# Exploring a minibinder for Mini-ribonuclease 3

The target is Mini-ribonuclease 3 from Bacillota.

Target sequence: MKMDLDFNILTKDANPDLMNPLVWAYIGDAVYELYVRTHLVSRGPSKVNQLHRESVKYVKASAQADFLRKITEELTEDEIRIMKRGRNTKSAVPKNADVSDYRYSTGLESILGYLYLQNKKERLMEILNMLDLEKEA

Starting binder: MTKKEMREYFEQQLDEFLDEAEAKAEENGGAGAEKIAMEAADKLHEAADELLKKYGDDDDDDDDQ

Backbone model:
Amino acid sequence: MKMDLDFNILTKDANPDLMNPLVWAYIGDAVYELYVRTHLVSRGPSKVNQLHRESVKYVKASAQADFLRKITEELTEDEIRIMKRGRNTKSAVPKNADVSDYRYSTGLESILGYLYLQNKKERLMEILNMLDLEKEA
Amino acid sequence: MTKKEMREYFEQQLDEFLDEAEAKAEENGGAGAEKIAMEAADKLHEAADELLKKYGDDDDDDDDQ
Repeated sequence: MKMDLDFNILTKDANPDLMNPLVWAYIGDAVYELYVRTHLVSRGPSKVNQLHRESVKYVKASAQADFLRKITEELTEDEIRIMKRGRNTKSAVPKNADVSDYRYSTGLESILGYLYLQNKKERLMEILNMLDLEKEA
Repeated sequence: MTKKEMREYFEQQLDEFLDEAEAKAEENGGAGAEKIAMEAADKLHEAADELLKKYGDDDDDDDDQ
């Protein structure tokens, strides 16, 4: 019974609420990349390099930050709290990254990782489905 | 694969790796939960890479001169 034995109820050390927000972001990065790639491959045959370049358009920090800014009004109070904890976490910003975009992208990834660890798959999918993977002209 | 099949694949991967991580955390009494959760993320990354290998075509020119 997965819902009876999630990370919240095992111990303090297993409680997602008590984890380092960068752990949430690390997990959310993986969830987001898999989501984007599953959508891109579902469009039909493409070369590996093209799929990679298309994926980068959505997973790069600036794109994730823009997505978060676009959907902020759709987030619950708890999701905003988690986003702010991820966004405000002290971490090294990549040398060529915009600091605001990187921090917001960490915020988005923190929401996704947190929801995944909490086994909130329906809500996780709702947020991911807000991503507009637009068709190219 | 259809868009529906790819969505089901995505959700199945999420469930499988979370279930595995939760079982490991339970075996350890919750010890190392952050590390175990990050291992699940590593498996999700590996799944994302495998998608490109499975459904991506090689080079356009396919010239290995």

All structures and binding outcomes here are computed; none has been measured.

## Asn19 and Phe52

Would a binder with asparagine in place of Asp19 and phenylalanine in place of Leu52 beat the starting design? Most likely, by the prediction, and it becomes the working design.

On the binder's second helix, Leu52 touches the target's Arg37, Val48 and Leu51. The broader ring gives up Val48 but adds Leu40, Val41, His52 and Ser55. Position 19 has no lasting contact either way, so the ring is the likelier cause.

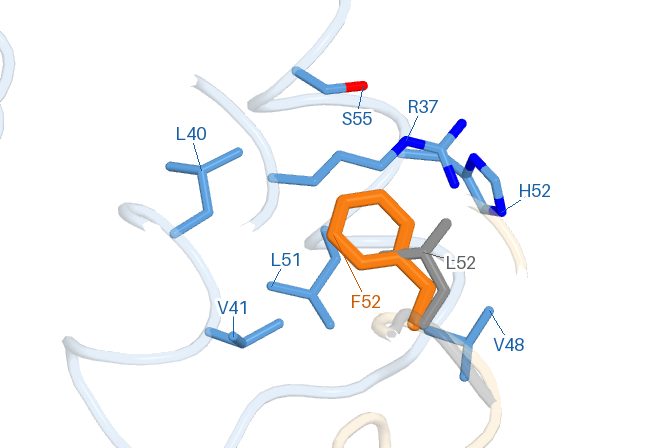
Phenylalanine in place of Leu52 near target Arg37, Leu40 and Val41, with the old side chain gray, the new orange and the target blue. Throughout, dashed lines are the polar contacts of just the one model drawn; the discussion ignores those that don't recur across predictions.

## Val10, Lys15 and Met44

Do valine in place of Phe10, lysine in place of Asp15 and methionine in place of Leu44 raise affinity? No, predicted affinity falls sharply.

On the first helix, the shorter Val10 loses the target's Leu34 and Leu128. Lys15 gives up a salt bridge to target Lys121, whose charge it now shares. Both losses plausibly outweigh Met44's added contact with target Val31.

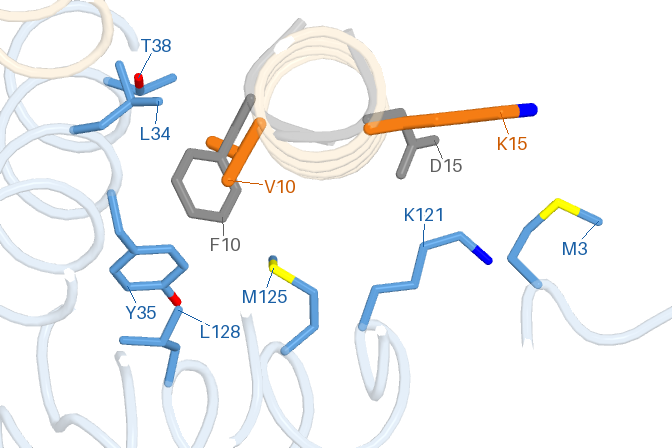
Val10 and Lys15 with target Leu34, Lys121 and Leu128.

## Phe18 and Ala49

Is binding gained or reduced with phenylalanine in place of Leu18 and alanine in place of Asp49? Neither; predicted binding is about the same, and the working design stays.

Phe18 meets the target's Tyr116, Leu117 and Asn119, just as leucine does. Ala49 drops a salt bridge to target Arg37, which suggests that this pairing is dispensable.

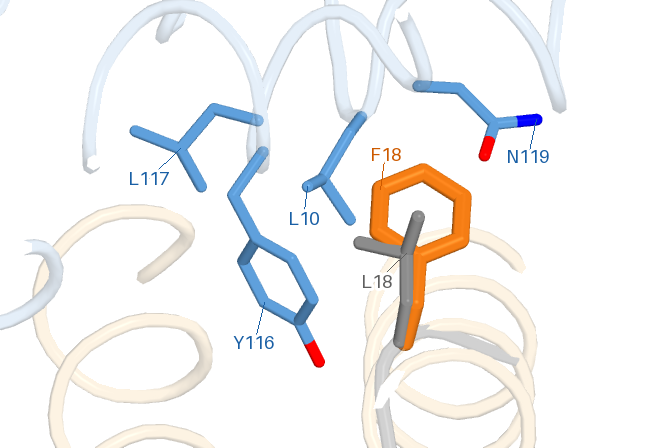
Phe18 with target Tyr116, Leu117 and Asn119.

## Ile41, Leu48 and Leu52

What should we expect from isoleucine in place of Ala41, leucine in place of Ala48 and leucine in place of Phe52? Much weaker predicted binding, with no reliable placement on the target.

Ala41 lies against the target's Tyr26 and Ile27, and Ala48 against its Leu34. Larger side chains may push the second helix away, while the ring at 52 is lost too.

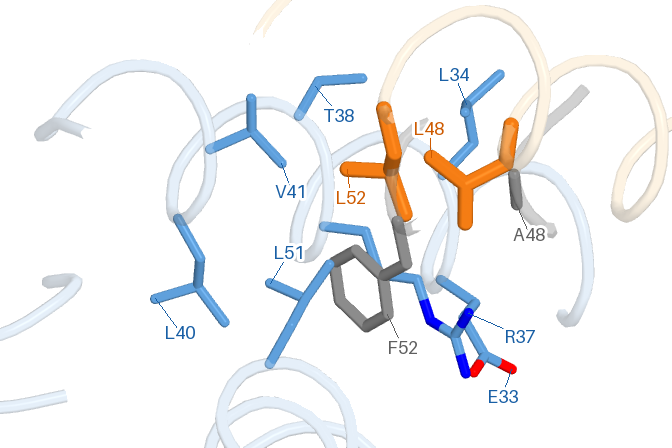
Leu48 and Leu52 with target Leu34, Arg37 and Val41.

## Val18, Lys30 and Leu34

Is affinity likely to rise or fall with valine in place of Leu18, lysine in place of Gly30 and leucine in place of Glu34? It is predicted to fall steeply, leaving the binding arrangement uncertain.

Valine may be too short for the patch around target Tyr116, and leucine cannot make Glu34's hydrogen bond to the backbone of target Asn20. The binder's loop may also need glycine's flexibility.

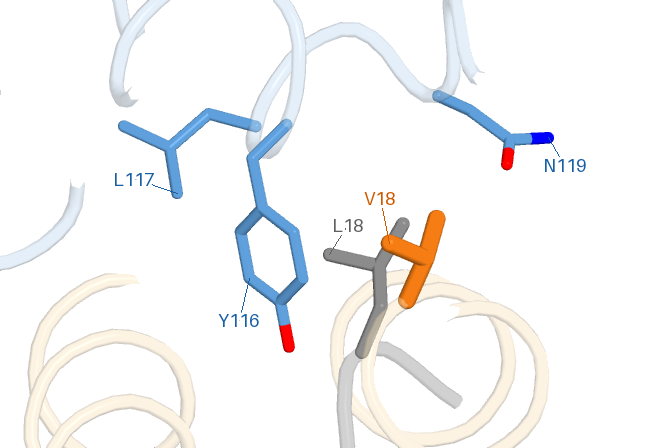
Val18 with target Tyr116, Leu117 and Asn119.

## His18 and Leu52

How do histidine in place of Leu18 and leucine in place of Phe52 compare with the working design? Predicted binding is impaired.

His18 adds a hydrogen bond to the target's Tyr116 backbone but loses its Leu117. Leu52 keeps only target Arg37 and Leu51. Both sites give up nonpolar packing, which the new bond apparently cannot repay.

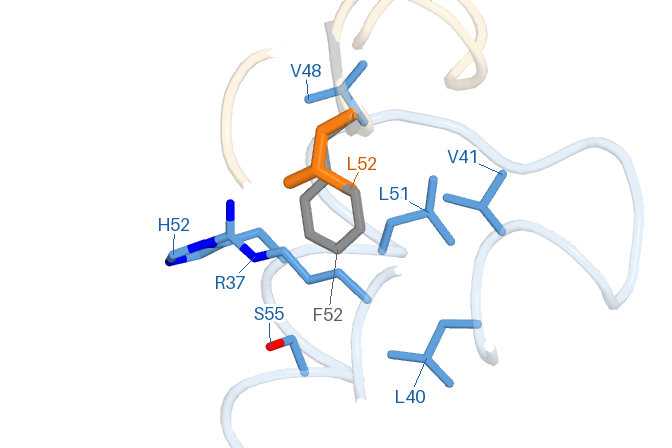
Leu52 with target Arg37, Val41 and Leu51.

## Pro1, Leu3 and Gln22

Would proline in place of Met1, leucine in place of Lys3 and glutamine in place of Glu22 outdo the working design? Most likely: predicted binding improves, and all three are carried forward.

The old residues make little or no contact. Now Pro1 rests on the target's Val41, Leu3 on its His39 and Ser42, and Gln22 on its Phe7. Added packing around both ends of the first helix may explain the gain.

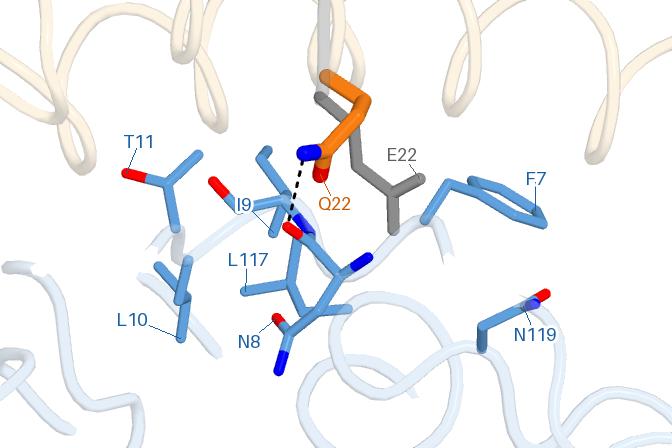
Gln22 with target Phe7, Leu10 and Leu117.

## Phe18 and Ala57

Do phenylalanine in place of Leu18 and alanine in place of Asp57 increase affinity? No, computed affinity is essentially unchanged, so neither is kept.

Phe18 trades the target's Phe7 for its Leu117. In the binder's tail, position 57 bonds to target Ser46 and Val48 through its backbone, which alanine does equally well.

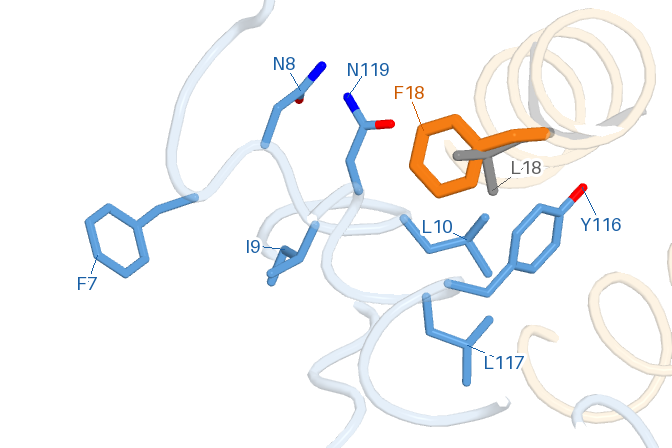
Phe18 with target Phe7, Tyr116 and Leu117.

## Gln10 and Asp34

Does binding strengthen or weaken with glutamine in place of Phe10 and aspartate in place of Glu34? It weakens in the prediction.

Gln10 brings a polar amide into a nonpolar patch and loses the target's Val31 and Leu128. The shorter Asp34 gives up the hydrogen bond to target Asn20 and only grazes Met19. Either could contribute.

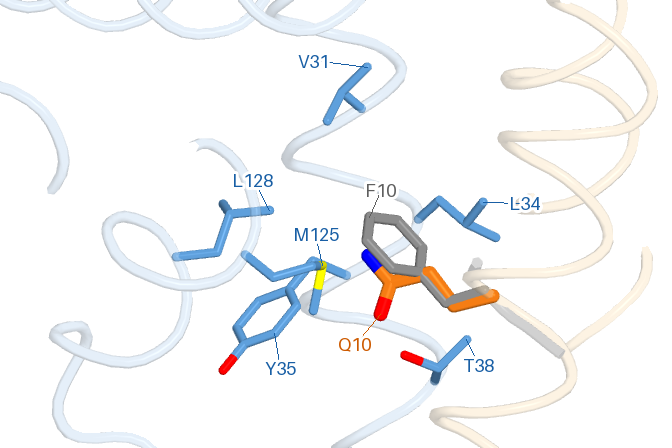
Gln10 with target Val31, Leu34 and Leu128.

## Ile21, Val49, Tyr52 and His59

What is expected of isoleucine in place of Ala21, valine in place of Asp49, tyrosine in place of Phe52 and histidine in place of Asp59? Probably diminished binding.

Tyr52 hydrogen-bonds to the target's Leu51 backbone but loses its Ser55. Val49 forfeits the salt bridge to target Arg37, His59 lets go of target Asn49, and Ile21 adds little. The binder's His45 also leaves target Asp29 and Ala30, so the cost may be spread widely.

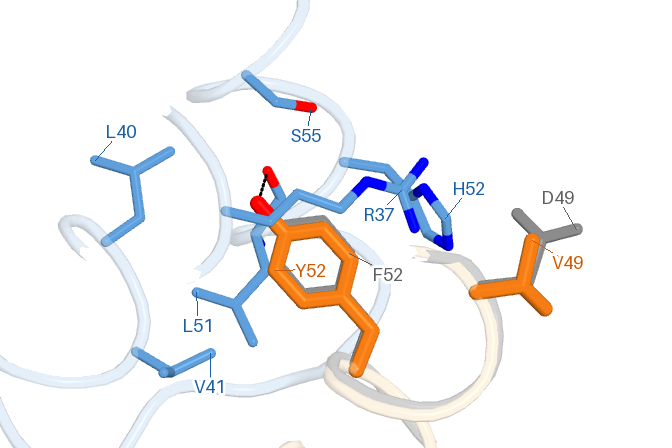
Tyr52 and Val49 with target Arg37, Leu51 and Ser55.

## Leu6 and Lys18

Are leucine in place of Met6 and lysine in place of Leu18 likely to gain or lose affinity? They are predicted to lose it.

Leu6 retains methionine's contacts with the target's Thr38, Val41 and Ser42. Lys18 gains a hydrogen bond to target Asn119 but loses Phe7. A charge probably suits this largely nonpolar patch poorly.

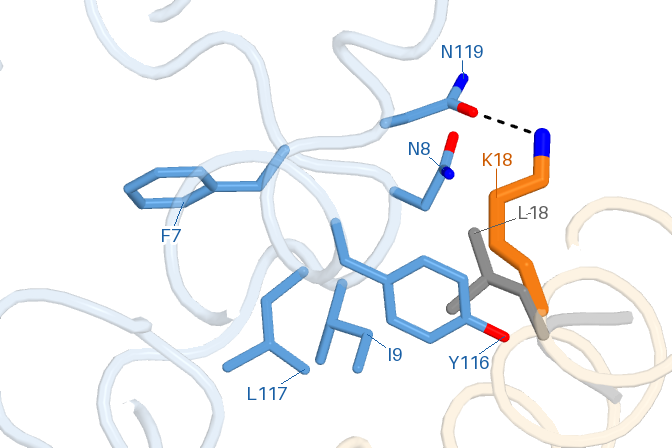
Lys18 with target Phe7, Tyr116 and Asn119.

## Leu7, Ile15, Ser33 and Leu48

How does a design with leucine in place of Arg7, isoleucine in place of Asp15, serine in place of Ala33 and leucine in place of Ala48 compare? Predicted binding is severely impaired, and no dependable complex emerges.

Arg7 and Ala33 only brush the target. Ile15 cannot form the salt bridge to target Lys121, and Leu48 may again crowd target Leu34 and Arg37.

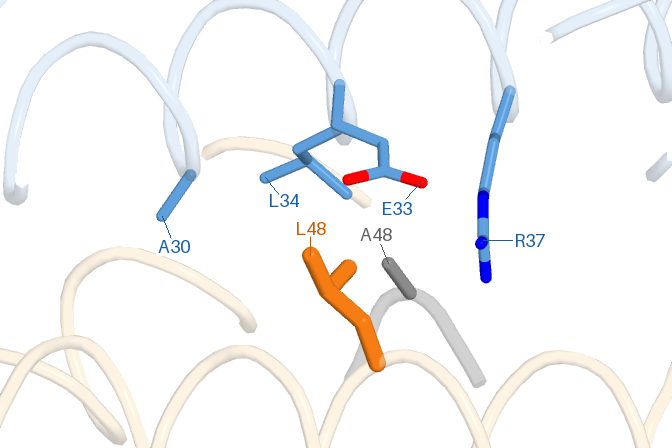
Leu48 with target Glu33, Leu34 and Arg37.

## Phe18, Leu25, Gly41 and Val51

Would phenylalanine in place of Leu18, leucine in place of Ala25, glycine in place of Ala41 and valine in place of Leu51 beat the working design? Most likely, the prediction says, and this becomes the working design.

Phe18 now touches both Phe7 and Leu117 of the target, Leu25 reaches its Ala14, and Val51 adds its Val41. Gly41 gives up packing on target Tyr26 and Ile27 but may let the helix settle closer. Since Phe18 has twice been part of an even result, the gain probably needs the other replacements.

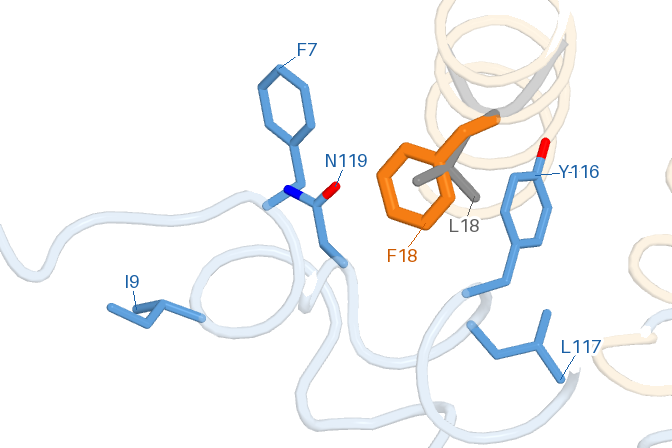
Phe18 with target Phe7, Tyr116 and Leu117.

## Leu38, Pro48 and Ser57

Do leucine in place of Met38, proline in place of Ala48 and serine in place of Asp57 improve affinity? No, predicted affinity drops greatly, and the binder's position becomes uncertain.

Proline tends to disrupt helices, and Ala48 sits where the binder's backbone hydrogen-bonds to target Arg37. Branched leucine may also fit the target's Val23 and Tyr26 less well than flexible methionine.

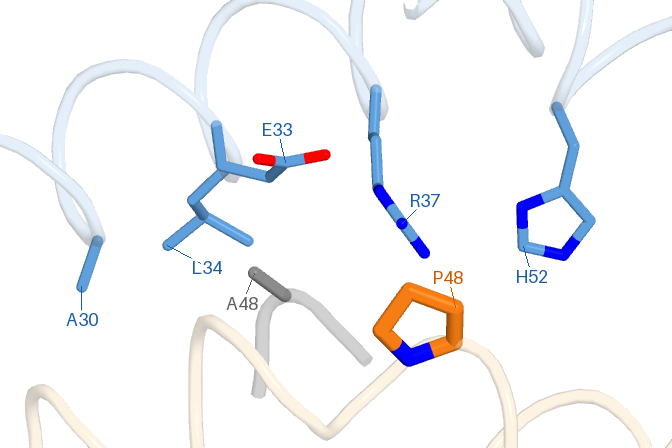
Pro48, laid onto the working design's pose, with target Glu33, Leu34 and Arg37.

## Ala10, Pro18, Tyr34 and Asn59

Is binding gained or reduced with alanine in place of Phe10, proline in place of Phe18, tyrosine in place of Glu34 and asparagine in place of Asp59? It is heavily reduced in the prediction.

Ala10 all but vacates its patch, and Pro18 keeps only packing on target Tyr116. Tyr34 and Asn59 lose hydrogen bonds to the target's backbone. Removing both rings from the first helix probably costs most.

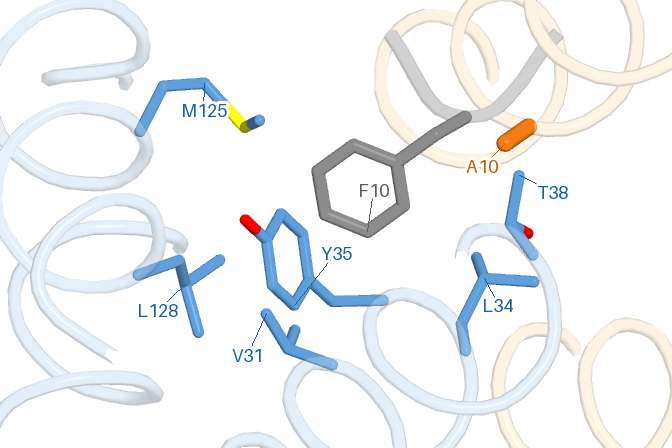
Ala10 with target Leu34, Tyr35 and Met125.

## Asn34 and Asn42

What outcome is expected with asparagine in place of Glu34 and asparagine in place of Asp42? Probably unchanged binding, so the working design stands.

Asn42 preserves the hydrogen bond to the target's Tyr26 and adds packing there. Asn34 loses the bond to target Asn20 and most of its packing. Either Glu34 matters little or Asn42 compensates, which hints that Gln10 caused the earlier loss alongside Asp34.

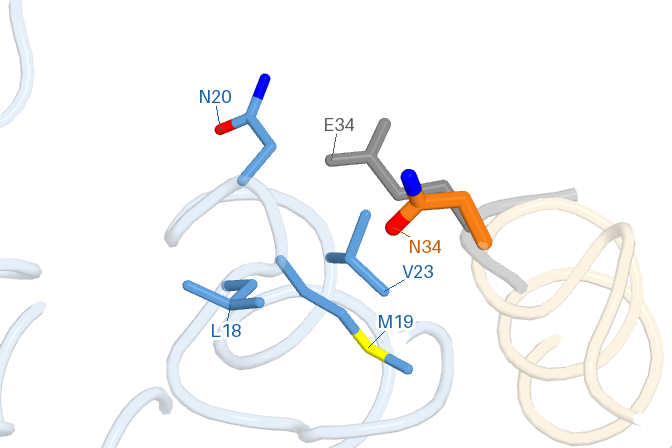
Asn34 with target Met19, Asn20 and Val23.

## His10, Lys41, Ala49 and Ser57

Will affinity likely rise or fall with histidine in place of Phe10, lysine in place of Gly41, alanine in place of Asp49 and serine in place of Asp57? A large fall is predicted.

His10 hydrogen-bonds to the target's Val31 backbone but loses packing on Val31 and Leu128. Lys41 gains contact with target Tyr26, Ile27 and Ala30, yet may wedge a charge into a tight space. Ser57 loses the backbone bond to target Val48, while position 49 hardly engages either way.

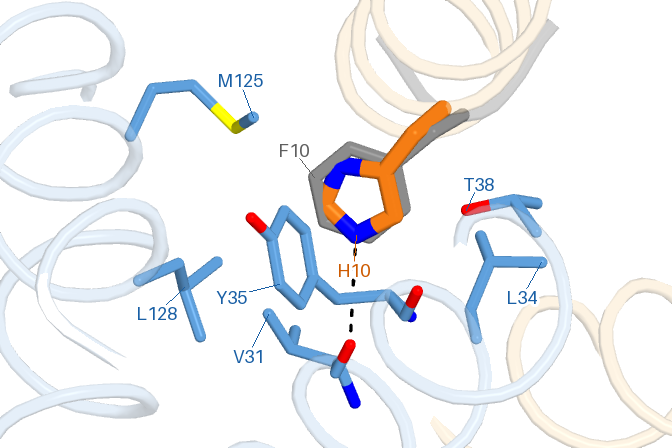
His10 with target Val31, Tyr35 and Leu128.

## Ile11, Trp33, Tyr52 and Trp57

Where do isoleucine in place of Glu11, tryptophan in place of Ala33, tyrosine in place of Phe52 and tryptophan in place of Asp57 leave binding? It is predicted to be weaker than the working design's.

Ile11 loses the target's Met125, and Trp33 trades its Ala14 for Ile9. Tyr52 again bonds to the target's Leu51 backbone but loses Leu40, while Trp57 trades target Lys47 for Pro45. The binder's Leu25 and Glu34 also lose contacts, perhaps displaced by the bulky Trp33.

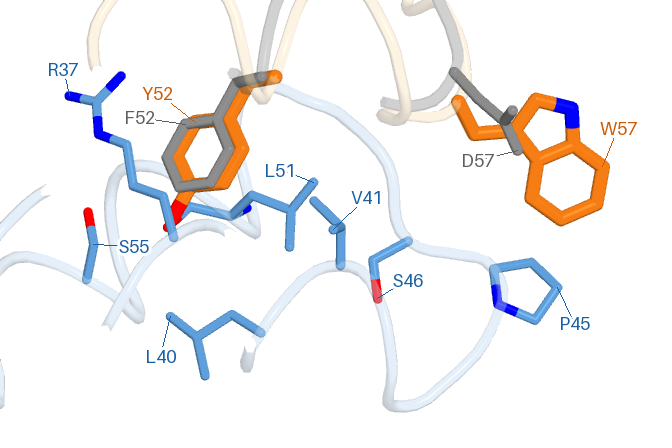
Tyr52 and Trp57 with target Leu40, Pro45 and Leu51.

## What the predictions favor

The best design carries Pro1, Leu3, Phe18, Asn19, Gln22, Leu25, Gly41, Val51 and Phe52. It is predicted to bind far better than the start, with a confidently modelled interface.

Final binder: PTLKEMREYFEQQLDEFFNEAQAKLEENGGAGAEKIAMEAGDKLHEAADEVFKKYGDDDDDDDDQ

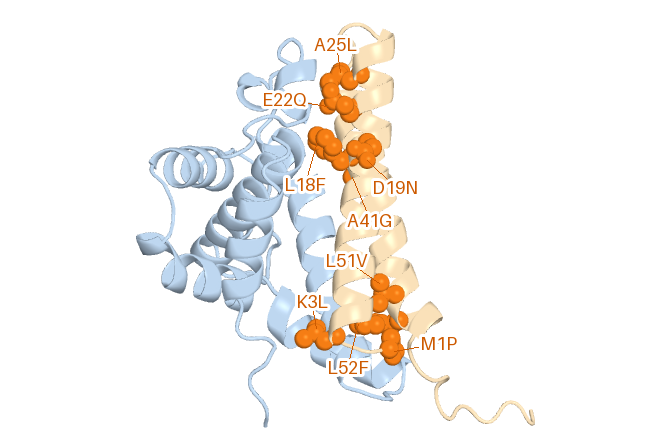
The final complex, with the target pale blue, the binder pale orange and side chains that differ from the start as orange spheres.

The predictions favor three large nonpolar anchors on the binder. Phe10 covers the target's Val31, Leu34, Tyr35, Met125 and Leu128. Phenylalanine or leucine at 18 sits by target Tyr116, and Phe52 spans the surface from target Arg37 to Ser55. Designs with smaller or more polar residues at these sites fare worse, even with new hydrogen bonds, though other replacements always accompany them.

Where the second helix lies close, the target appears to want small residues: glycine or alanine at binder position 41, and alanine at 48. Asp15 is worth keeping opposite target Lys121, and extra packing from Leu3 and Leu25 accompanies predicted gains. The acidic side chains at binder positions 34, 42, 49 and 57 look more negotiable. Above all, the predictions argue against shrinking the anchors or making them polar, adding bulk at 41 or 48, and placing proline within either helix.